# Reading a minibinder's interface with a DUF1801 protein

The target is a DUF1801 domain-containing protein from *Pleomorphochaeta* sp.

Target sequence: MEKKKISVQEYINNCRDEAKPWLEEIFKYIEKKYPSLESKILYSLPGYNFKNNYLIFGANKSYLSIHTRVLTLIDEGESYFHHINRGKGCIRIRYNQKDNMEPLKKYIDLIISNSE

Starting minibinder: QRYEGFKEVEIRQTKDEVSARVEFNDGSSLSKRIPKDDDAPAVVIAPNGQQELWLVRQPDDSVVVSIRDGDNFLEIVVPAQ

Here is the predicted structure of the unmutated complex.
């Protein structure tokens, strides 16, 4: 049983400095609120897999990307954030827009509640 | 290469991009490309939600191509050129 050796923590430790505080806070939030969920690397990115969906984060050069399989959840997510910056099939949050951290936590709750 | 659970996988790498095309056993296909120097994942999901193609560029400039068909999963590493 060695699949957990490639860890989300290793991804976070090695990602760009601008992304680290975002990912650290997000994964701490999920671990505290949803302790039964196990984080893993999916498609070479850190996230969570559900039976019919996923929640995956990317530490990109200019923004944090949030990926979920259900496109209507992406459409709904547009209303959660300040100064939204849409990507193709994902939500993009610029690292310097710190007022989007709390909205992101609420968006994460939306995705998880719709993925059980 | 052998691709259990997939009918055909074609990957091309040029100086400008990596592209992938997958043909599934049901005859449907997906294709996508990721440009050089683009840091965003390139993703396409079939309308039925059962088939996905992901291209994710790595820090070492390699590209990981991940393909899902329901419970079947294939991951191919394309080394940097």
């Amino acid at each position: 049983m060695e699949k957990k050796k490639i860890s989300v923590q290793e991804y976070i430790n090695n990602c760009r400095d601008e992304a680290k505080p975002w990912l650290e806070e997000i994964f701490k939030y999920i671990e505290k609120k949803y302790p039964s969920l196990e984080s893993k690397i999916l498609y070479s990115l850190p996230g969570y897999n559900f039976k019919n969906n996923y929640l995956i984060f990317g530490a990109n050069k200019s923004y944090l990307s949030i990926h979920t399989r259900v496109l209507t959840l992406i459409d709904e997510g547009e209303s959660y954030f300040h100064h939204i910056n849409r990507g193709k099939g994902c939500i993009r949050i610029r690292y310097n827009q710190k007022d989007n951290m709390e909205p992101l936590k609420k968006y994460i709750d939306l995705i998880i509640s719709n993925s059980e | 290469q052998r691709y259990e659970g997939f009918k055909e996988v074609e990957i091309r790498q040029t100086k400008d991009e990596v592209s992938a095309r997958v043909e599934f056993n049901d005859g449907s296909s997906l294709s996508k490309r990721i440009p050089k120097d683009d840091d965003a994942p390139a993703v396409v999901i079939a309308p039925n939600g059962q088939q996905e193609l992901w291209l994710v560029r790595q820090p070492d400039d390699s590209v990981v191509v991940s393909i899902r068909d329901g419970d079947n999963f294939l991951e191919i590493v394309v080394p940097a050129q």

Every structure here, and every gain or loss in binding, is a computed estimate rather than a measurement.

## The binder's strands

Does predicted binding go down after the binder mutation P41I? No, it goes up, and this mutant becomes the parent sequence. Proline lay against target H67; isoleucine meets target L45 and G58 and hydrogen-bonds through its backbone to target N60. It probably suits this strand because it is nonpolar, is beta-branched and restores the backbone NH that proline lacks.

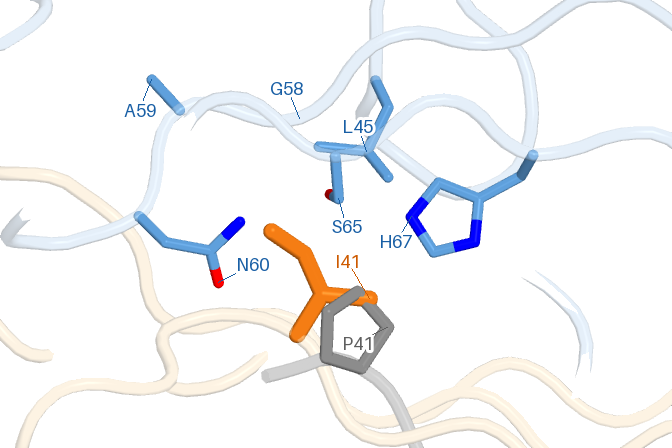
P41I, with the old side chain gray, the new one orange, and target residues including L45, G58, N60 and H67 blue. Only one of the repeated predictions is pictured each time, with dashes for its possible hydrogen bonds; the discussion ignores those that don't recur across predictions.

Which is predicted to bind more tightly, W54F or the parent sequence? The parent sequence. From its strand, tryptophan spans target Y43, L45, Y54, I56 and H67. Phenylalanine loses L45 and H67, suggesting that a single ring is too small for this patch.

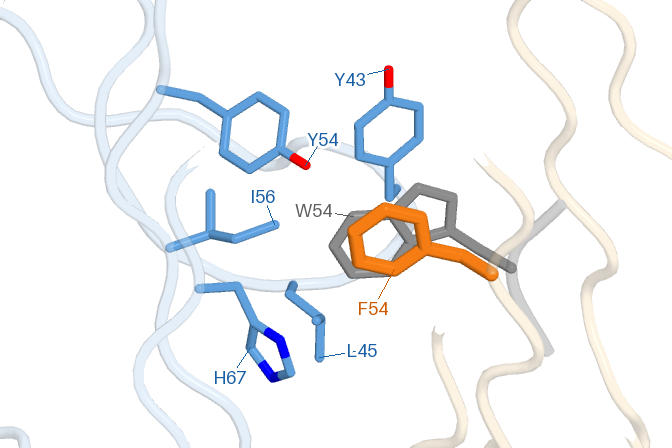
W54F with target Y43, L45, Y54, I56 and H67.

Would I45T/R68H be preferred for engaging the target? No, the parent sequence is predicted to bind far better. Threonine gives up a faint touch on target Y54, and histidine rests against target Y43 without arginine's hydrogen bond. Binder S66 and F73 also leave Y43. A looser hold on that tyrosine may matter, though neither strand mutation is tested alone.

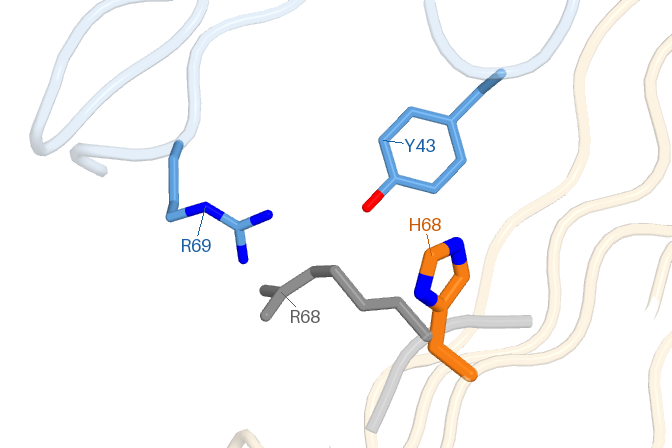
R68H with target Y43 and R69.

## The loop leading into binder position 41

Should we expect D38I/I41N to boost binding? No, expect a decline. In the loop, binder D38 hydrogen-bonded to target K61 and S62 and leaned on Y63, whereas isoleucine finds no lasting partner. Binder N41 keeps target L45 and N60 but loses G58. Either mutation could contribute.

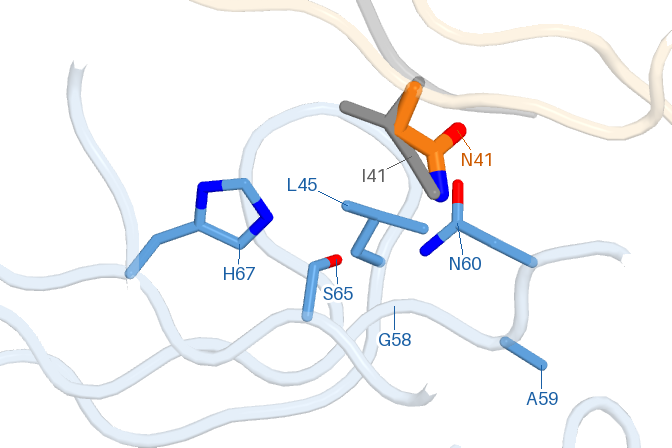
I41N with target L45, G58, N60 and their neighbours.

Is the predicted effect of D37R/D38N on affinity positive, negative or null? Negative. Binder D37 had no stable contact, and both new residues merely graze target K61. The hydrogen bonds of binder D38 and its contact with target Y63 disappear, a plausible cost, though the pair also makes the loop less acidic.

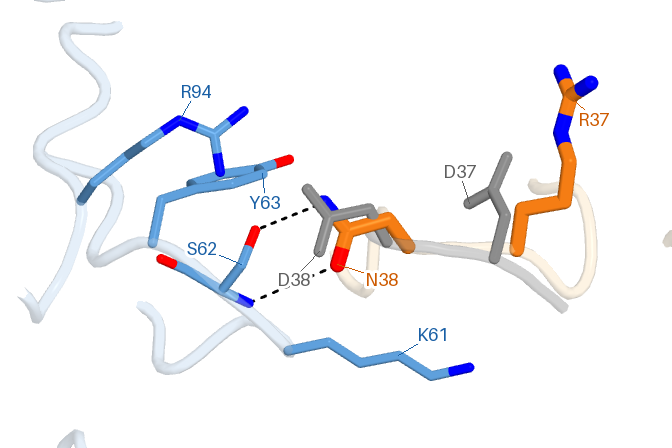
D37R/D38N with target K61, S62, Y63 and R94.

Which way does modelled binding move with I41N alone? Downward. Asparagine keeps the backbone hydrogen bond to target N60 and bonds to it through its side chain too, but leaves target L45 and G58. The added polar contact apparently cannot repay the lost packing.

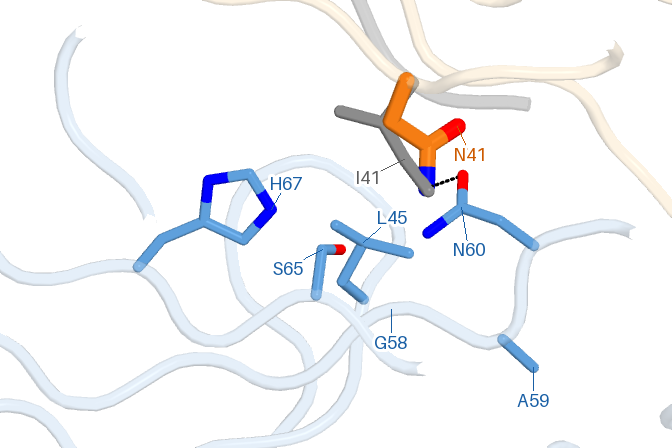
I41N with target L45, G58, N60 and their neighbours.

## The sheet facing target S44, L45 and R69

Does predicted binding fall after E75D? No, it rises, and E75D joins the parent sequence. Glutamate on this binder strand only brushed target S44, and the shorter aspartate has no regular contact at all. The contacts do not explain the gain.

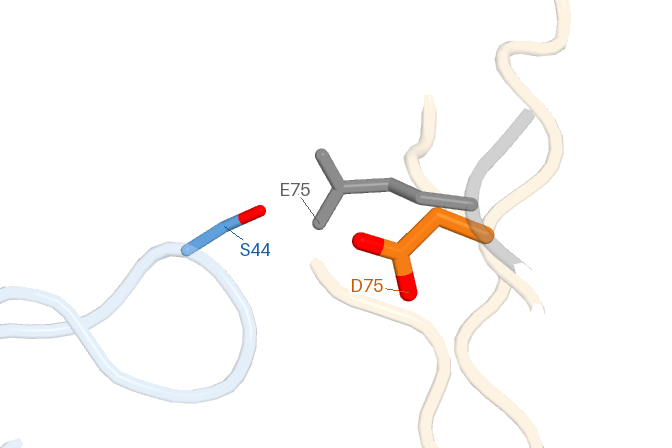
E75D with target S44.

Compare I41L/V56F with the parent sequence: which should bind more tightly? The parent sequence, by a wide predicted margin. Binder I41 sat against target L45, G58 and, in this parent, H67, while binder V56 met target S44 and L45. The mutant cannot be placed reliably, so crowding around L45 is only a guess.

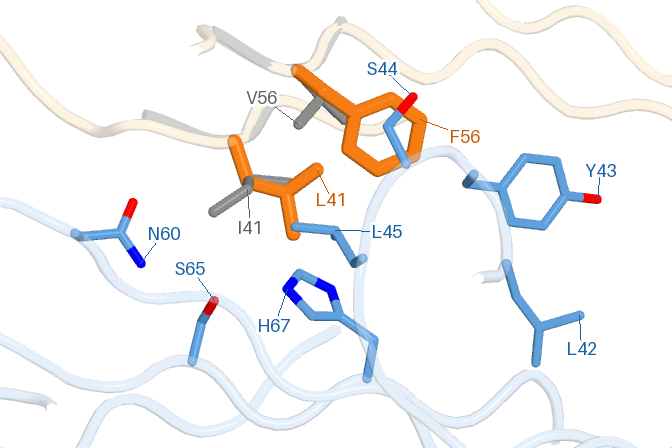
I41L/V56F laid onto the parent's pose, with target S44, L45, N60 and H67.

Would E52V be preferred over the parent sequence? No, its computed binding is far weaker. Binder E52, on a strand, packs against and hydrogen-bonds to target Y54 and forms a salt bridge with target R69. Valine offers neither charge nor a polar side chain, which likely explains the loss, although its pose is uncertain.

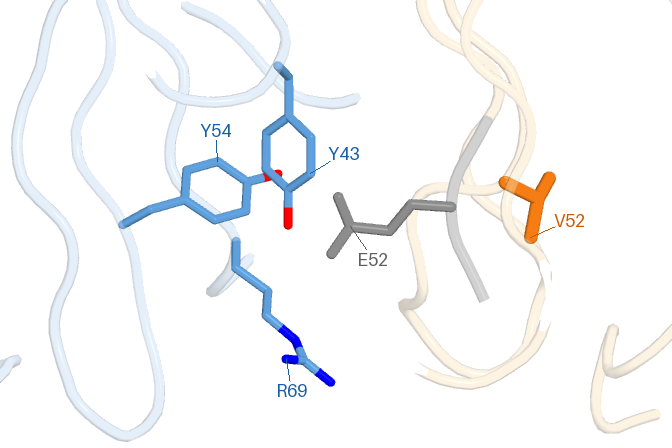
E52V with target Y43, Y54 and R69.

Should we expect a boost from I41P, which restores the starting residue? No, expect a steep decline. Proline touches target L45 and H67 but loses G58 and the backbone bond to N60. Binder D38 also loses its bonds to target K61 and S62, so position 41 may help position the adjoining loop.

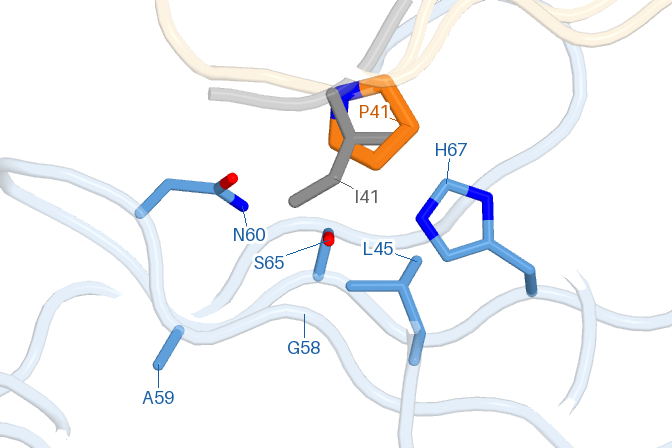
I41P with target L45, G58, N60 and H67.

Is the effect of E52Y on predicted affinity positive, negative or null? Strongly negative. No trustworthy pose emerges to show new contacts. Tyrosine can hydrogen-bond but cannot replace the salt bridge to target R69, which suggests that a polar group alone is insufficient here.

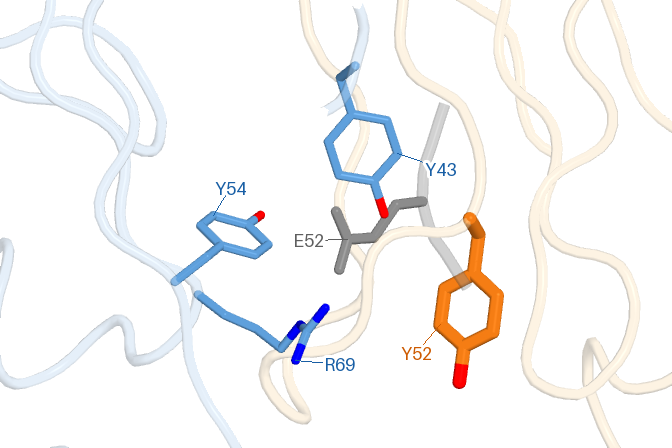
E52Y laid onto the parent's pose, with target Y43, Y54 and R69.

Where does computed binding move with V56I? Sharply downward. Isoleucine retains target L45 but loses S44, and binder E52 parts from target Y54. One extra methylene seems enough to disturb how the strand sits.

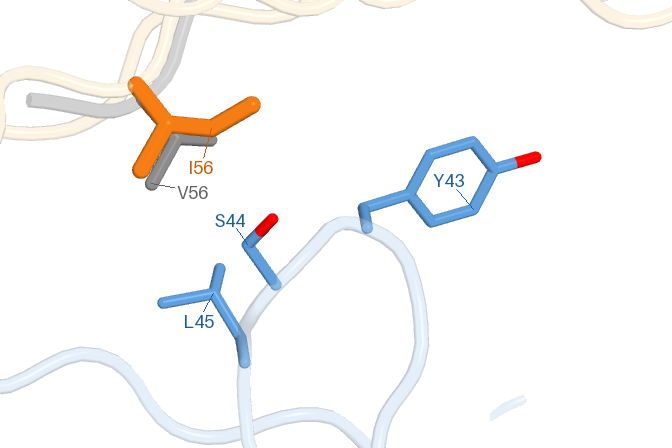
V56I with target Y43, S44 and L45.

Does predicted binding drop after E52L/V64I? Yes, a long way, and the mutant has no dependable pose. Binder V64, on the next strand, only skimmed target S44, while binder E52 held target Y54 and R69. Losing glutamate is the likelier cause, given the single mutants at 52, but V64I is untested alone.

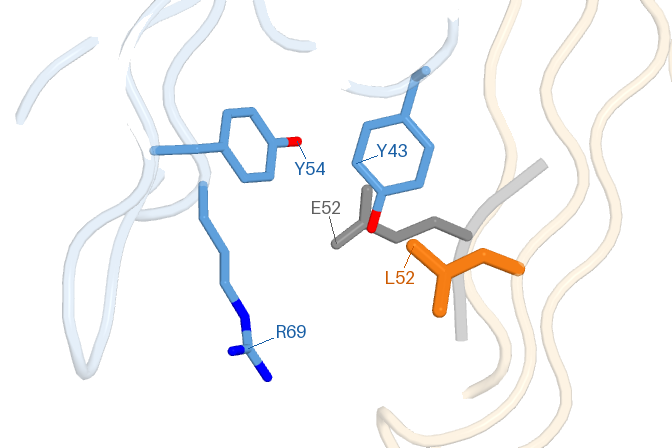
E52L with target Y43, Y54 and R69.

## Around target N60 and L45

Which binds more tightly in the predictions, D37E/I41W or the parent sequence? The parent sequence, by far. Binder position 37 loses its light touch on target K61. Tryptophan leaves target L45 and G58, lying against N60, S65, H67 and C90 and hydrogen-bonding to S65. Binder D38 loses contacts too; the bulky ring may displace the loop, though the mutations cannot be separated.

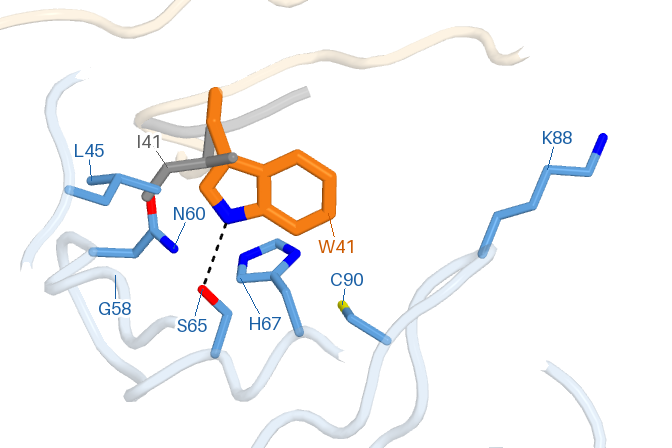
I41W with target L45, G58, N60, S65, H67 and C90.

Would I41H be the better choice for engaging the target? No, it is predicted to bind much worse. Histidine keeps isoleucine's contacts and adds hydrogen bonds to target S65 and H67, yet binder D38 loses its backbone bond to target K61 and its packing against Y63. Burying a polar ring and shifting the loop may outweigh the new bonds.

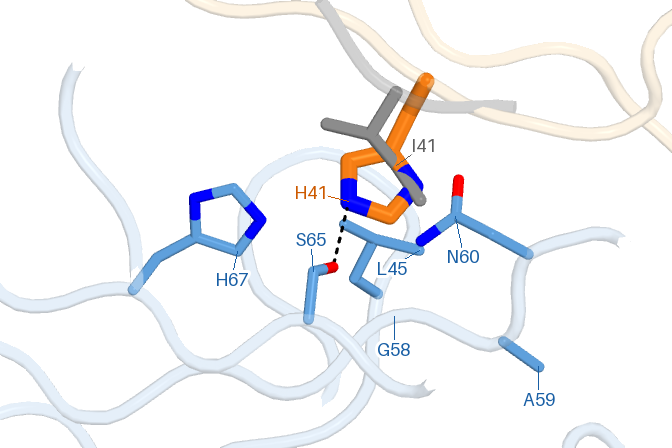
I41H with target L45, G58, N60, S65 and H67.

Should we expect A40I to strengthen binding? No, expect it to weaken. At this loop position, isoleucine keeps alanine's packing and backbone bond with target N60 and also reaches target A59. However, binder I41 loses its own backbone bond to N60, perhaps because its bulkier neighbour shifts the chain.

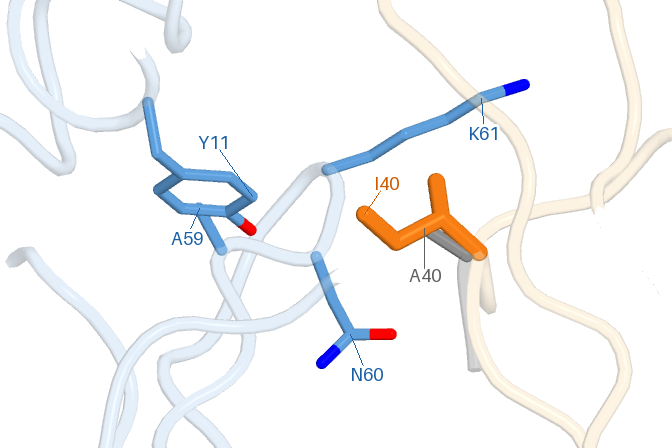
A40I with target Y11, A59, N60 and K61.

Is the computed effect of A40P/D75K on affinity positive, negative or null? Positive, and both mutations enter the parent sequence. Proline stays against target N60 without alanine's backbone bond, and position 75 still has no firm contact. Binder D38 releases its bonds to target K61 and S62, while binder D39 gains packing against target N60 and Y63 and a bond to the K61 backbone. Proline may stiffen the loop usefully, but neither mutation can take sole credit.

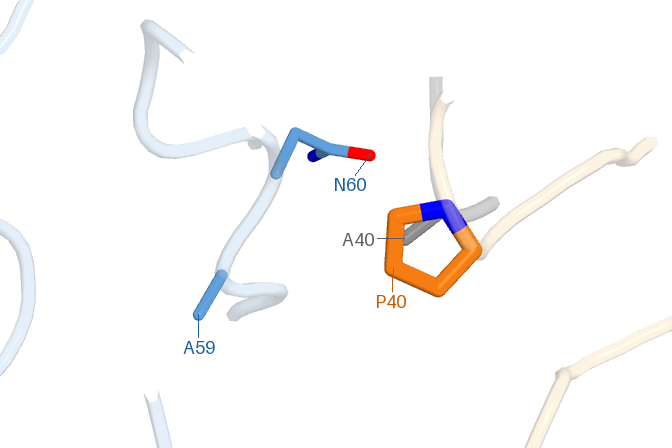
A40P with target A59 and N60.

Which direction does predicted binding take with D38N/V56L? Steeply downward. Binder position 38 grazes target K61 before and after, and leucine meets target S44 and L45 just as valine did. The contacts leave this unexplained, although the other mutants that enlarge position 56 also fare badly.

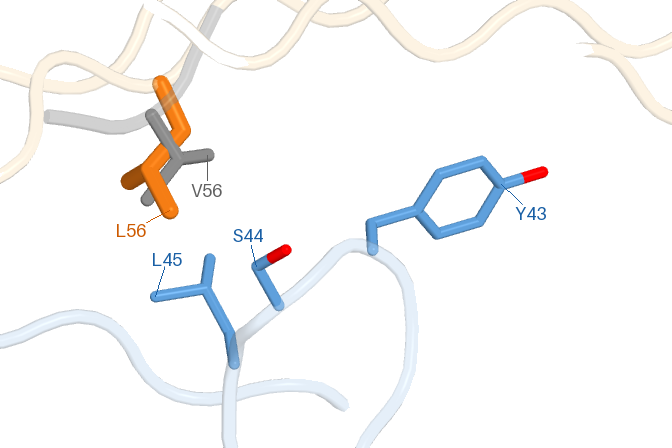
V56L with target Y43, S44 and L45.

## The whole interface

The best design is the A40P/D75K mutant. Relative to the start it carries A40P/P41I/E75K, and it is predicted to bind far better, with a confidently modelled interface.

Final sequence: QRYEGFKEVEIRQTKDEVSARVEFNDGSSLSKRIPKDDDPIAVVIAPNGQQELWLVRQPDDSVVVSIRDGDNFLKIVVPAQ

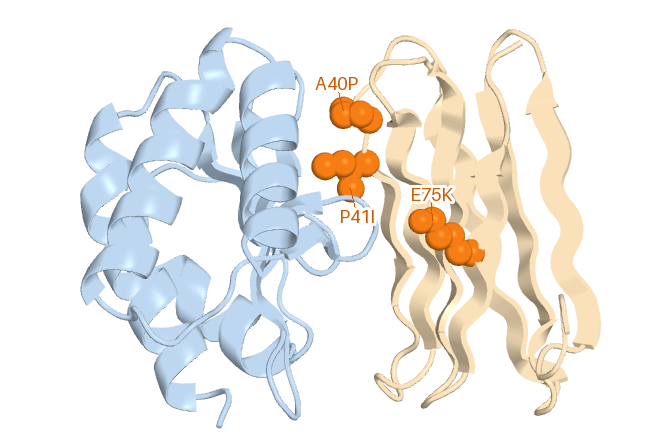
The final complex, with the target pale blue, the binder pale orange, and side chains that differ from the start as orange spheres.

What, then, does this target want? The predictions favor isoleucine at binder position 41, against target L45 and G58; glutamate at 52, paired with target R69 and Y54; tryptophan's broad ring at 54; and a compact valine at 56, beside target S44 and L45. Binder S66 and F73 pack against target Y43, while binder D39 and P40 seat the loop on target N60. Position 75 accepts either charge in the favored designs.

The predictions argue against removing the charge at 52, shrinking the ring at 54, enlarging 56, or placing isoleucine at 40. At 41 they disfavor proline and the polar side chains tried, even when these add hydrogen bonds.